Notes on a minibinder for a putative P-loop ATPase from Amycolatopsis

The surface covered by the starting binder was mainly an exposed β-strand of the target, a putative P-loop ATPase protein from Amycolatopsis, together with the loop leading into it. The 68-residue binder laid its own first strand alongside. All structures and outcomes here were computed, not measured, and every verdict on binding came from a predicted score for the interface.

Target sequence: MDMAPFGDQWPGTDMVGDFGLRVTPTDSVTITRVVIESFGYLHEDSKPLTSSSSHLVIDVRNLFRDPHVTPALRYSTGRDDAVRANVLDQVGALEFVRAQAAAIAALVPAATPNVVTVAVGCAGGRHRSVVIAEALALLLAGDGIDAEVYHRDIRRPVVQR

Starting binder: GPKYYVLELLFPKGEKVPVYMPASKIKNKKDLKKMALEAAKVIIKRYVPNPKEAKEIFEEAKKQVKAL

This is the structural model for those sequences.
């Protein structure tokens, strides 16, 4: 009687302040079919993984209120519940994410054997693009589509505006 | 044998970053360690903005990869 977890937080593992690395073998029945990278347009001096080969680029710089303008959220990230709620509770945000996930899902059989690549950009790459990228991966997982998420700029310094 | 190796990076604030490495490209432990280290380098540089901290984390990653 397991329900798919709704509203589950990402594991906030307090790994005693330590970095961890492990490698395990797997015969996983899910193969990564989608790669999603979040980034900030204000950090265009780096070589992004997905910018030259993305099948879909989602630019939300001028969409949805920027959590950065709210001092309480400025130095948080899109992995924090308050930021996630701030972005996803806005008018049209969940509907937009659902529509984008459906578009990505439609690309999976069309791209086979290639991986579908998606880039999600906001201004700083810390809030909106992070929230949206993770929401897309969650929706795709619900459809049985394995997606890897990379947050290019989540740990870069907050850009003064 | 396995179809994949999953490299899992756990950052202090709880970010878990998995990278799937195809086993068909990994014929021995030397291949595994090389591929894991290259993936770790890329991911650490993306997720750790302070270059000094990124270097420290990468040195720890090298130690942990050697222990594989």
């Amino acid at each position: 009687m397991d329900m798919a977890p709704f509203g589950d937080q990402w594991p906030g593992t307090d790994m005693v302040g330590d970095f961890g690395l492990r490698v395990t073998p797997t015969d996983s029945v899910t193969i990564t079919r989608v790669v999603i990278e979040s980034f900030g347009y204000l950090h265009e001096d780096s070589k992004p993984l997905t910018s030259s080969s993305s099948h879909l680029v989602i630019d939300v710089r001028n969409l949805f209120r920027d959590p950065h303008v709210t001092p309480a959220l400025r130095y948080s990230t899109g992995r924090d519940d308050a930021v996630r709620a701030n972005v996803l509770d806005q008018v049209g945000a969940l509907e937009f994410v659902r529509a984008q996930a459906a578009a990505i899902a439609a690309l999976v059989p069309a791209a086979t054997p290639n991986v579908v690549t998606v880039a999600v950009g906001c201004a700083g790459g810390r809030h909106r693009s992070v929230v949206i990228a993770e929401a897309l991966a969650l929706l795709l997982a619900g459809d049985g589509i394995d997606a890897e998420v990379y947050h290019r700029d989540i740990r870069r310094p907050v850009v003064q505006r | 044998g396995p179809k994949y190796y999953v490299l899992e990076l756990l950052f202090p604030k709880g970010e878990k970053v998995p990278v799937y490495m195809p086993a068909s490209k990994i014929k021995n432990k030397k291949d595994l360690k090389k591929m894991a280290l290259e993936a770790a380098k890329v991911i650490i540089k993306r997720y750790v903005p302070n270059p000094k901290e990124a270097k420290e984390i990468f040195e720890e990653a090298k130690k942990q990869v050697k222990a594989l």

At the start, binder K3, Y4, V6, E8 and L10 made backbone hydrogen bonds with target G20, R22, T24 and T26. Side chains from the binder's first strand and both helices lay against target F19, L21 and V23. Each mutant was made from, and compared with, the reference, meaning the best design so far. All edits were to the binder.

Mutant 1. K3N, E8Y and P12Q together were inferior by the score. Binder K3, in the first strand, had hydrogen-bonded through its backbone to target T26 and D27. Its strand neighbour E8 had formed a salt bridge with target R22, and loop residue P12 had rested against target G17 and D18. The mutant could not be placed reliably, so its contacts were unknown. Losing the charge pair or the proline's rigidity may have mattered.

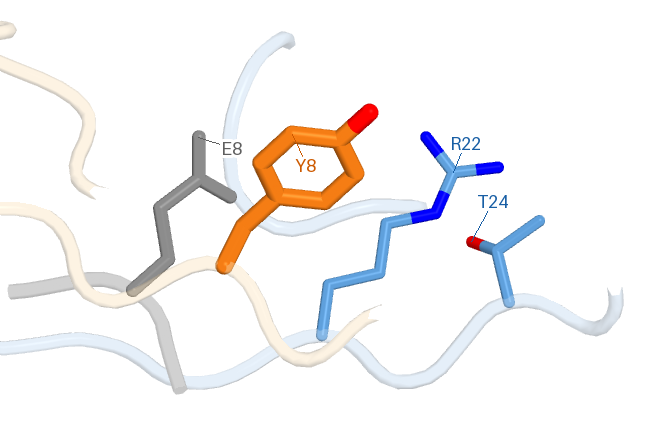
E8Y beside target R22 and T24, with the old side chain gray, the new one orange and target residues blue. Here and below, any dashes link polar atoms that lie close in one sampled model; the description keeps to bonds found in a majority of the models.

Mutant 2. With A36Y and A40L, the modelled interface deteriorated. These alanines in the binder's first helix had only grazed target V23 and L21, respectively, and no dependable pose emerged after the edits. Two much larger side chains may have crowded the space between the helix and the paired strands.

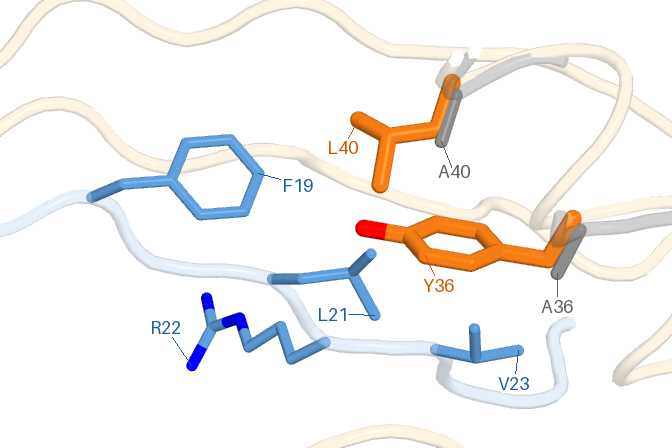
A36Y and A40L, laid onto the earlier pose, with target F19, L21, R22 and V23.

Mutant 3. E8F with L32I scored as inferior to the reference. Phenylalanine could not keep the salt bridge from binder E8 to target R22, while isoleucine moved a branch point in the first-helix side chain that had met target V23. The binding mode was uncertain. Both aromatic replacements of E8 had now fared poorly, suggesting that the acid helped, though neither came alone.

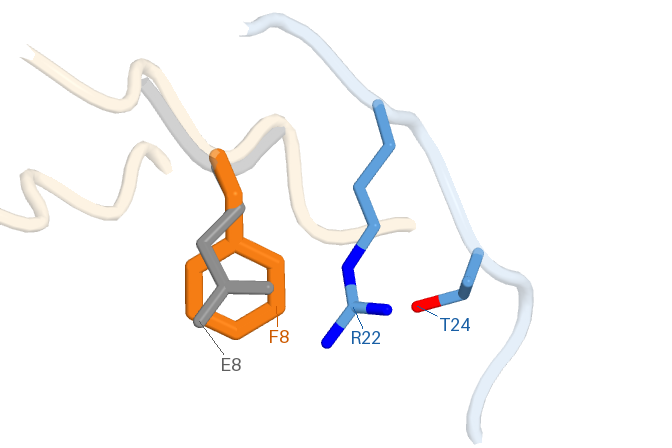
E8F, laid onto the earlier pose, with target R22 and T24.

Mutant 4. The edits were Y4M and P12M, and the modelled interface deteriorated. Binder Y4 had paired with target T26 through its backbone, which methionine could in principle also do, and P12 had touched target G17 and D18. No trustworthy complex was obtained. As in mutant 1, replacing the proline may have loosened the loop after the first strand.

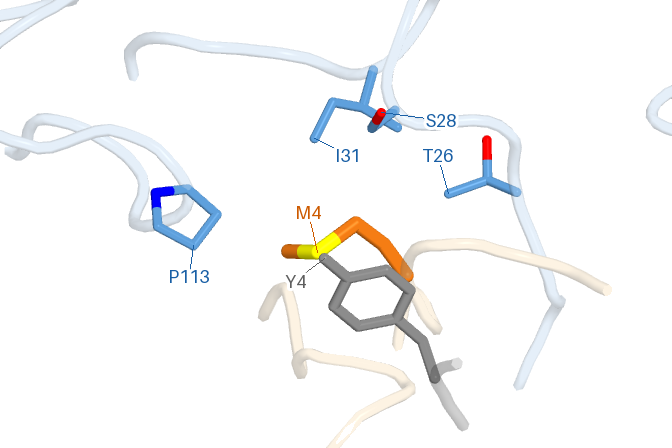
Y4M with target T26, S28, I31 and P113.

Mutant 5. L10I and V17K left the score about level. Binder L10 had made a backbone hydrogen bond to target G20, and V17, in the second strand, had had no lasting target contact. Neither side chain had an evident interface role to lose, but the mutant's placement was too uncertain to say more. The edits were not kept.

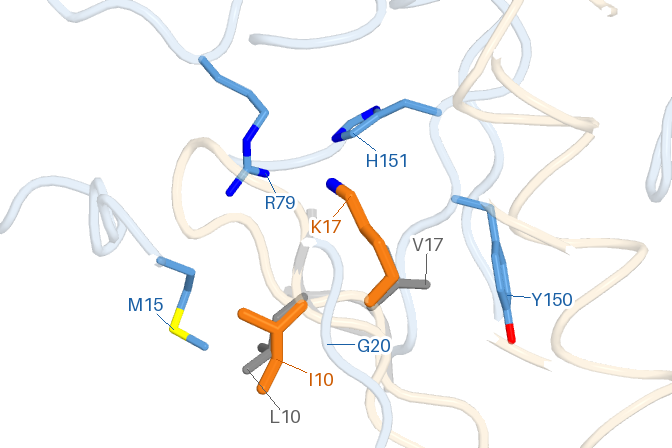
L10I and V17K, laid onto the earlier pose, with target M15, G20, R79, Y150 and H151.

Mutant 6. For L10Y with V65L, the modelled interface was essentially unchanged. Tyrosine added bulk where the binder had used only its backbone, and leucine enlarged a second-helix side chain that had leaned on target L21 without altering its hydrophobic character. The pose was again unreliable, and the reference stayed.

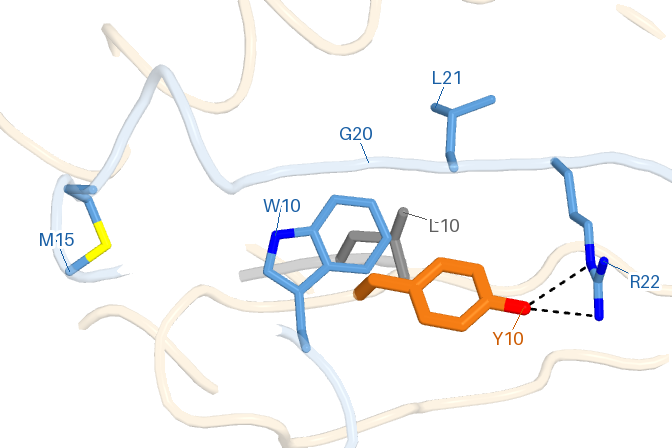
L10Y with target W10, M15, G20, L21 and R22.

Mutant 7. V6A and E15L were neither superior nor inferior by the score. In the first strand, binder A6 kept the backbone bond to target T24 but lost valine's contact with T26. In the second, L15 reached target Y150, where glutamate had had no steady partner. The binder shifted, bringing its P18 to target T32 and its Y47 to target T50, while its M21 left target V23. Gains and losses may have cancelled, and neither edit was retained.

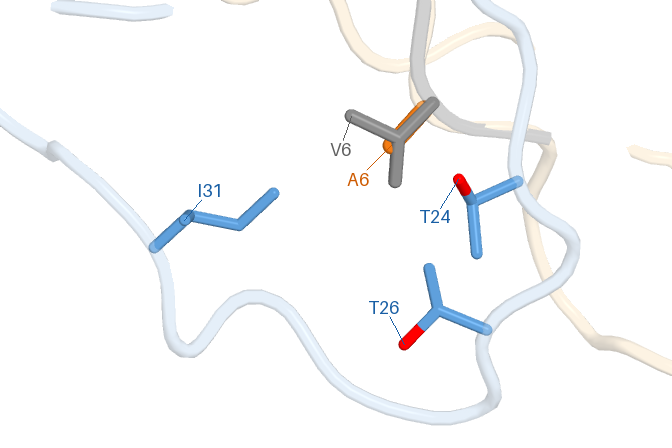
V6A, with the old binder laid onto the new pose, beside target T24, T26 and I31.

Mutant 8. K25E, V42K and K45P made a design that was superior by the score. None of these binder positions, 25 in a loop and 42 and 45 in the first helix, had been in steady contact with the target. Afterwards only P45 made a faint contact, with target T50, so the contacts did not explain the gain. Altered surface charge or helix shape might have contributed. All three edits entered the reference.

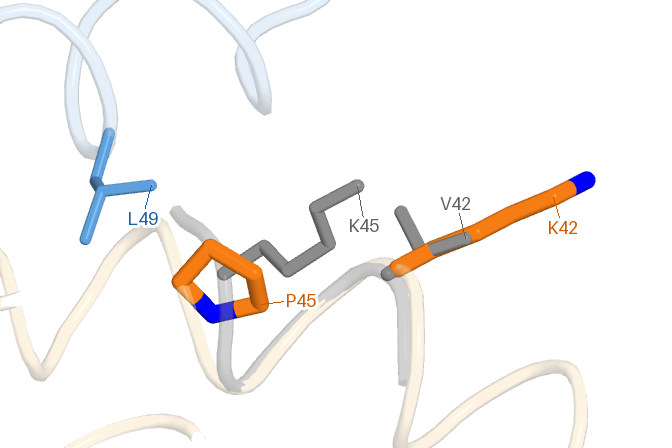
K45P and V42K, with the old binder laid onto the new pose, beside target L49.

Mutant 9. L10K, Y20I and P45K were applied, and the modelled interface deteriorated. In the new reference, binder L10 lay against target W10. Binder Y20, in the second strand, touched target T26, V29, P113 and N114 and hydrogen-bonded with T30 and N114. The mutant had no well-defined pose. It had put a charge beside a tryptophan, removed a well-connected ring and undone the proline near target T50, and any of these could have been costly.

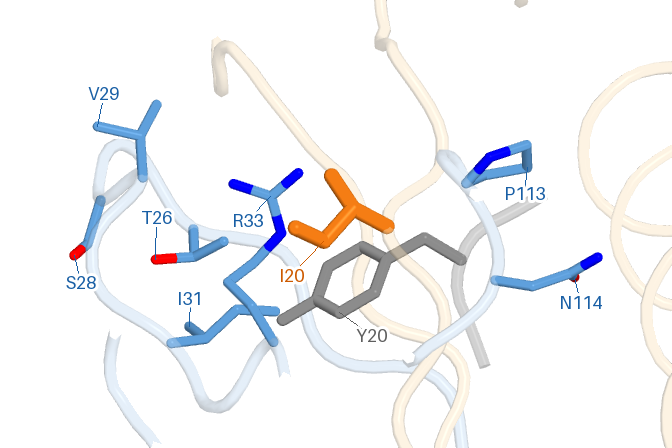
Y20I with target T26, S28, V29, I31, R33, P113 and N114.

Mutant 10. With Y20W and R46L, the modelled interface improved greatly. Binder R46, in the first helix, had contacted target S53 and T117. The binder now shifted, and L46 settled against A135, L138 and L139 on a target helix, with its backbone hydrogen-bonded to target R98. Such a nonpolar patch plausibly suited leucine better than a charged arginine. Binder W20 touched only target T30, giving up tyrosine's wider network.

The shift also brought binder P18 to target A141, K42 to target R84, and K41 into a salt bridge with target D81. Binder Y4, V6 and L9 lost contacts with target P113, T24 and L21, respectively. The two edits were not tested separately, and both were carried forward.

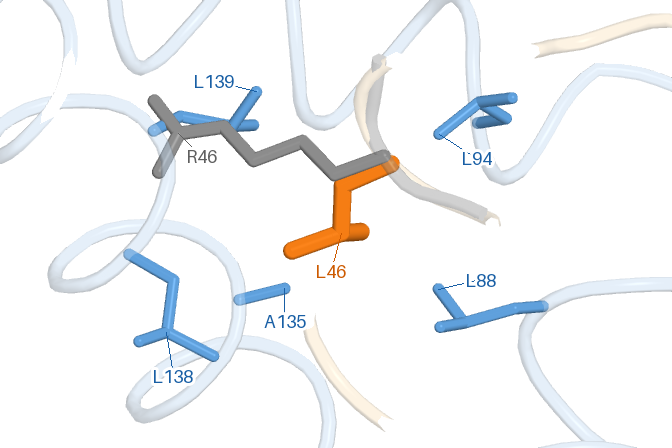
R46L, with the old binder laid onto the new pose, beside target L88, L94, A135, L138 and L139.

Mutant 11. L7I plus K30E proved superior by the score. In the first strand, binder L7 had touched target L21, whereas I7 touched V23. Binder L9 regained target L21 and W20 extended to target T26 and S28, although V6 lost target T26 and Q64 lost target L21. Isoleucine's β-branching favors strands and may have helped this repacking. Position 30, in the first helix, had no steady contact either way, but an indirect effect of its charge reversal remained possible. This mutant became the reference.

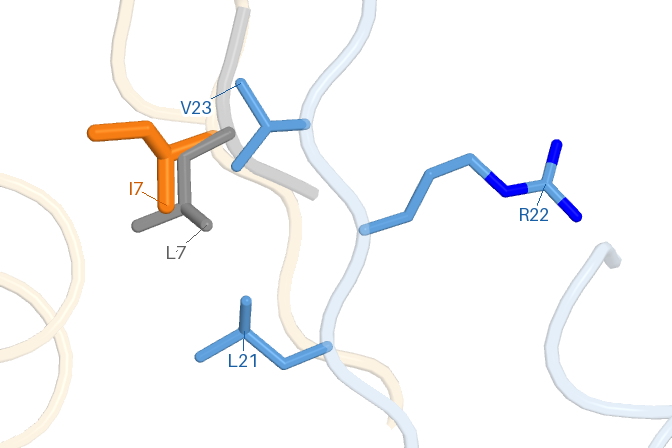
L7I with target L21, R22 and V23.

Mutant 12. L10I with A61Y was inferior by the score. Binder I10 kept the bond to target G20 and added a contact with M15. In the second helix, A61 had met only target F19, while Y61 spread over F19, G20 and L21. Binder P12 gained target F19, but L9 and F11 both lost it, and I7 moved from target V23 to L21. The tyrosine may have disrupted the cluster around F19, so that added contacts made a poorer fit.

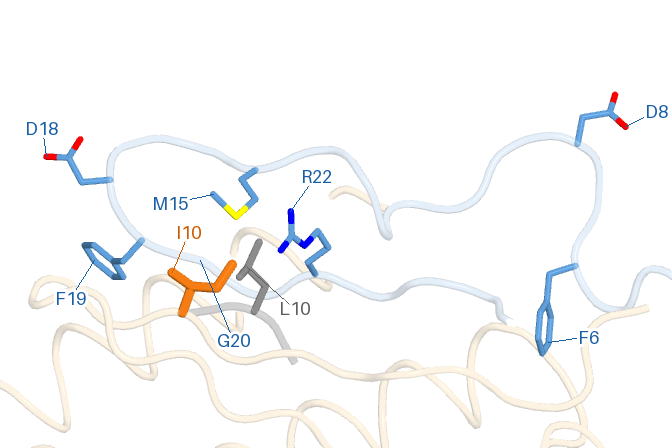
L10I with target F6, D8, M15, D18, F19, G20 and R22.

Mutant 13. After Y47H and E53Y, the modelled interface deteriorated sharply. Binder Y47, in the first helix, had lain against target L139 and hydrogen-bonded to the backbone of L138, L139 and G142. H47 only brushed that area, probably being too short to stand in for tyrosine. In the second helix, E53 had skimmed target M15, and Y53 reached target W10 and P11. Binder V48 and P49 also gained target W10, while I7 lost target V23 and W20 lost V29. The lost hydrogen bonds were a likely cause, though not isolated.

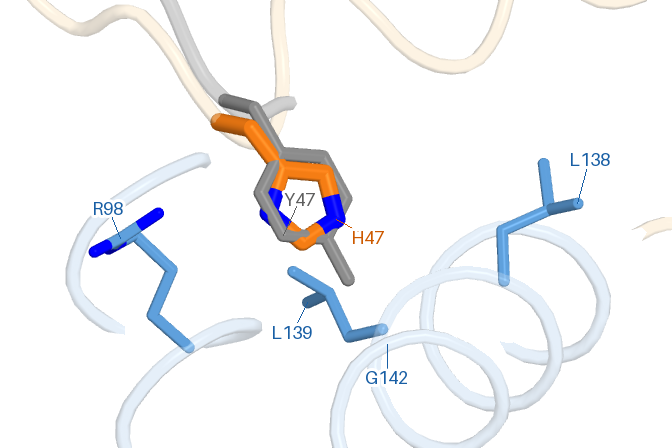
Y47H with target R98, L138, L139 and G142.

Mutant 14. A36R and I57E were far inferior by the score. Binder A36 had sat lightly against target L21 and V23, and I57, in the second helix, had pressed on target F19. The mutant could not be positioned with confidence. Both edits put charges into hydrophobic surroundings, where shedding water would be costly. As in mutant 2, position 36 may also have lacked room.

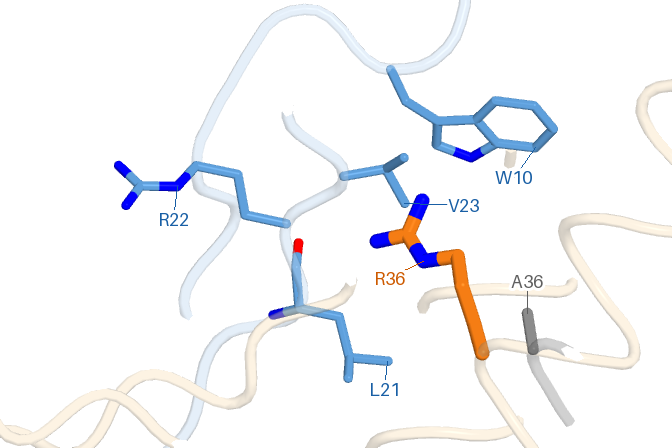
A36R with target W10, L21, R22 and V23.

Mutant 15. The modelled interface deteriorated with V6H and K16E. Binder H6 preserved the backbone bond to target T24 and added a side-chain contact there. Position 16, in the second strand, stayed in slight contact with target A141 and G142. Binder Y4 gained target V29, but W20 lost target T26 and S28, which hinted at a disturbance at that end of the paired strands.

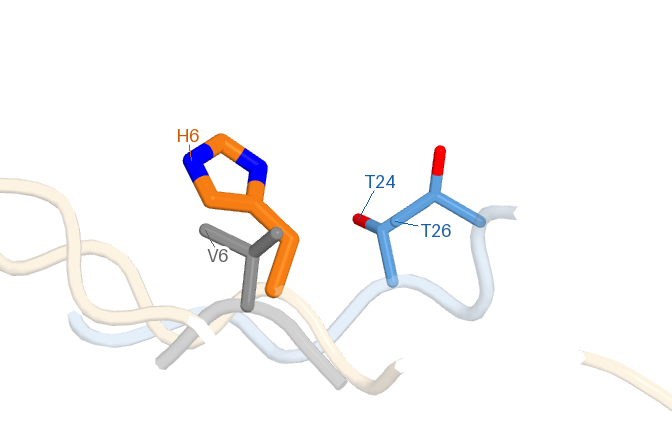
V6H with target T24 and T26.

Mutant 16. K16I, V19A and P49F scored as inferior. Binder I16 added a marginal contact with target W10, and A19, also in the second strand, lost valine's light touch on target L138. Loop residue F49 lay against target R98, which proline had hardly reached, and binder Y4 gained target V29. These contacts did not clearly explain the decline. A smaller valine replacement or a less rigid loop may have weakened the binder's own structure.

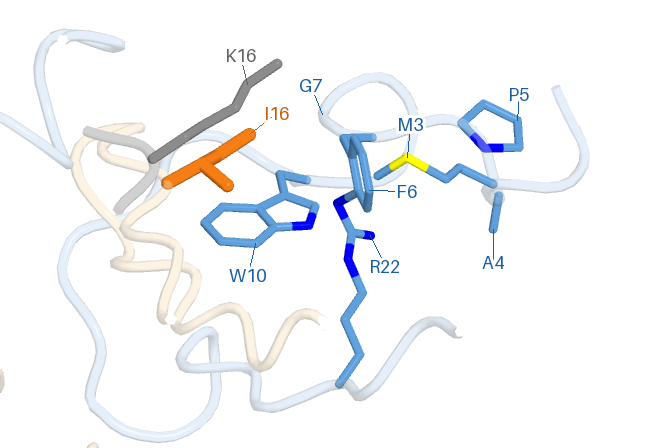
K16I with target M3, A4, P5, F6, G7, W10 and R22.

The best design was mutant 11, carrying L7I, Y20W, K25E, K30E, V42K, K45P and R46L. It was far superior to the start by the score, and its interface was predicted with confidence.

Final binder: GPKYYVIELLFPKGEKVPVWMPASEIKNKEDLKKMALEAAKKIIPLYVPNPKEAKEIFEEAKKQVKAL

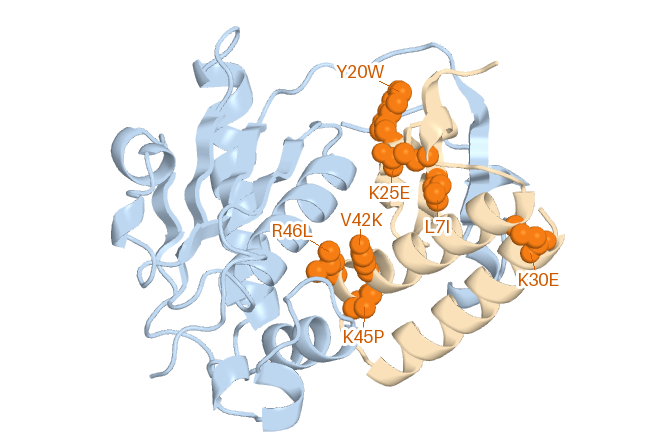
The whole final complex, with the target pale blue, the binder pale orange and side chains that differ from the start as orange spheres.

For this target, the predictions favored a binder that covered two neighbouring surfaces. The first was the exposed strand, paired with the backbone of binder positions 3, 4, 6, 8 and 10. Hydrophobic side chains enclosed it: binder L9, F11, I57 and A61 around target F19, L9 and V65 on target L21, and Y5, I7, L32 and L68 on target V23. Binder W20 supplied a broad ring over target T26 and S28 to T30.

The second was the target helix bearing A135, L138 and L139. Here the predictions favored an aliphatic side chain at binder position 46, supported by I43, and a tyrosine at 47 able to hydrogen-bond to the target backbone. Binder K41 added a salt bridge to target D81.

The predictions disfavored mutants with bulk at binder positions 36, 40 or 61, charge at 36 or 57, an aromatic ring at 8, histidine at 47, or replacement of P12. Since edits always came in groups, each of these preferences remained an inference.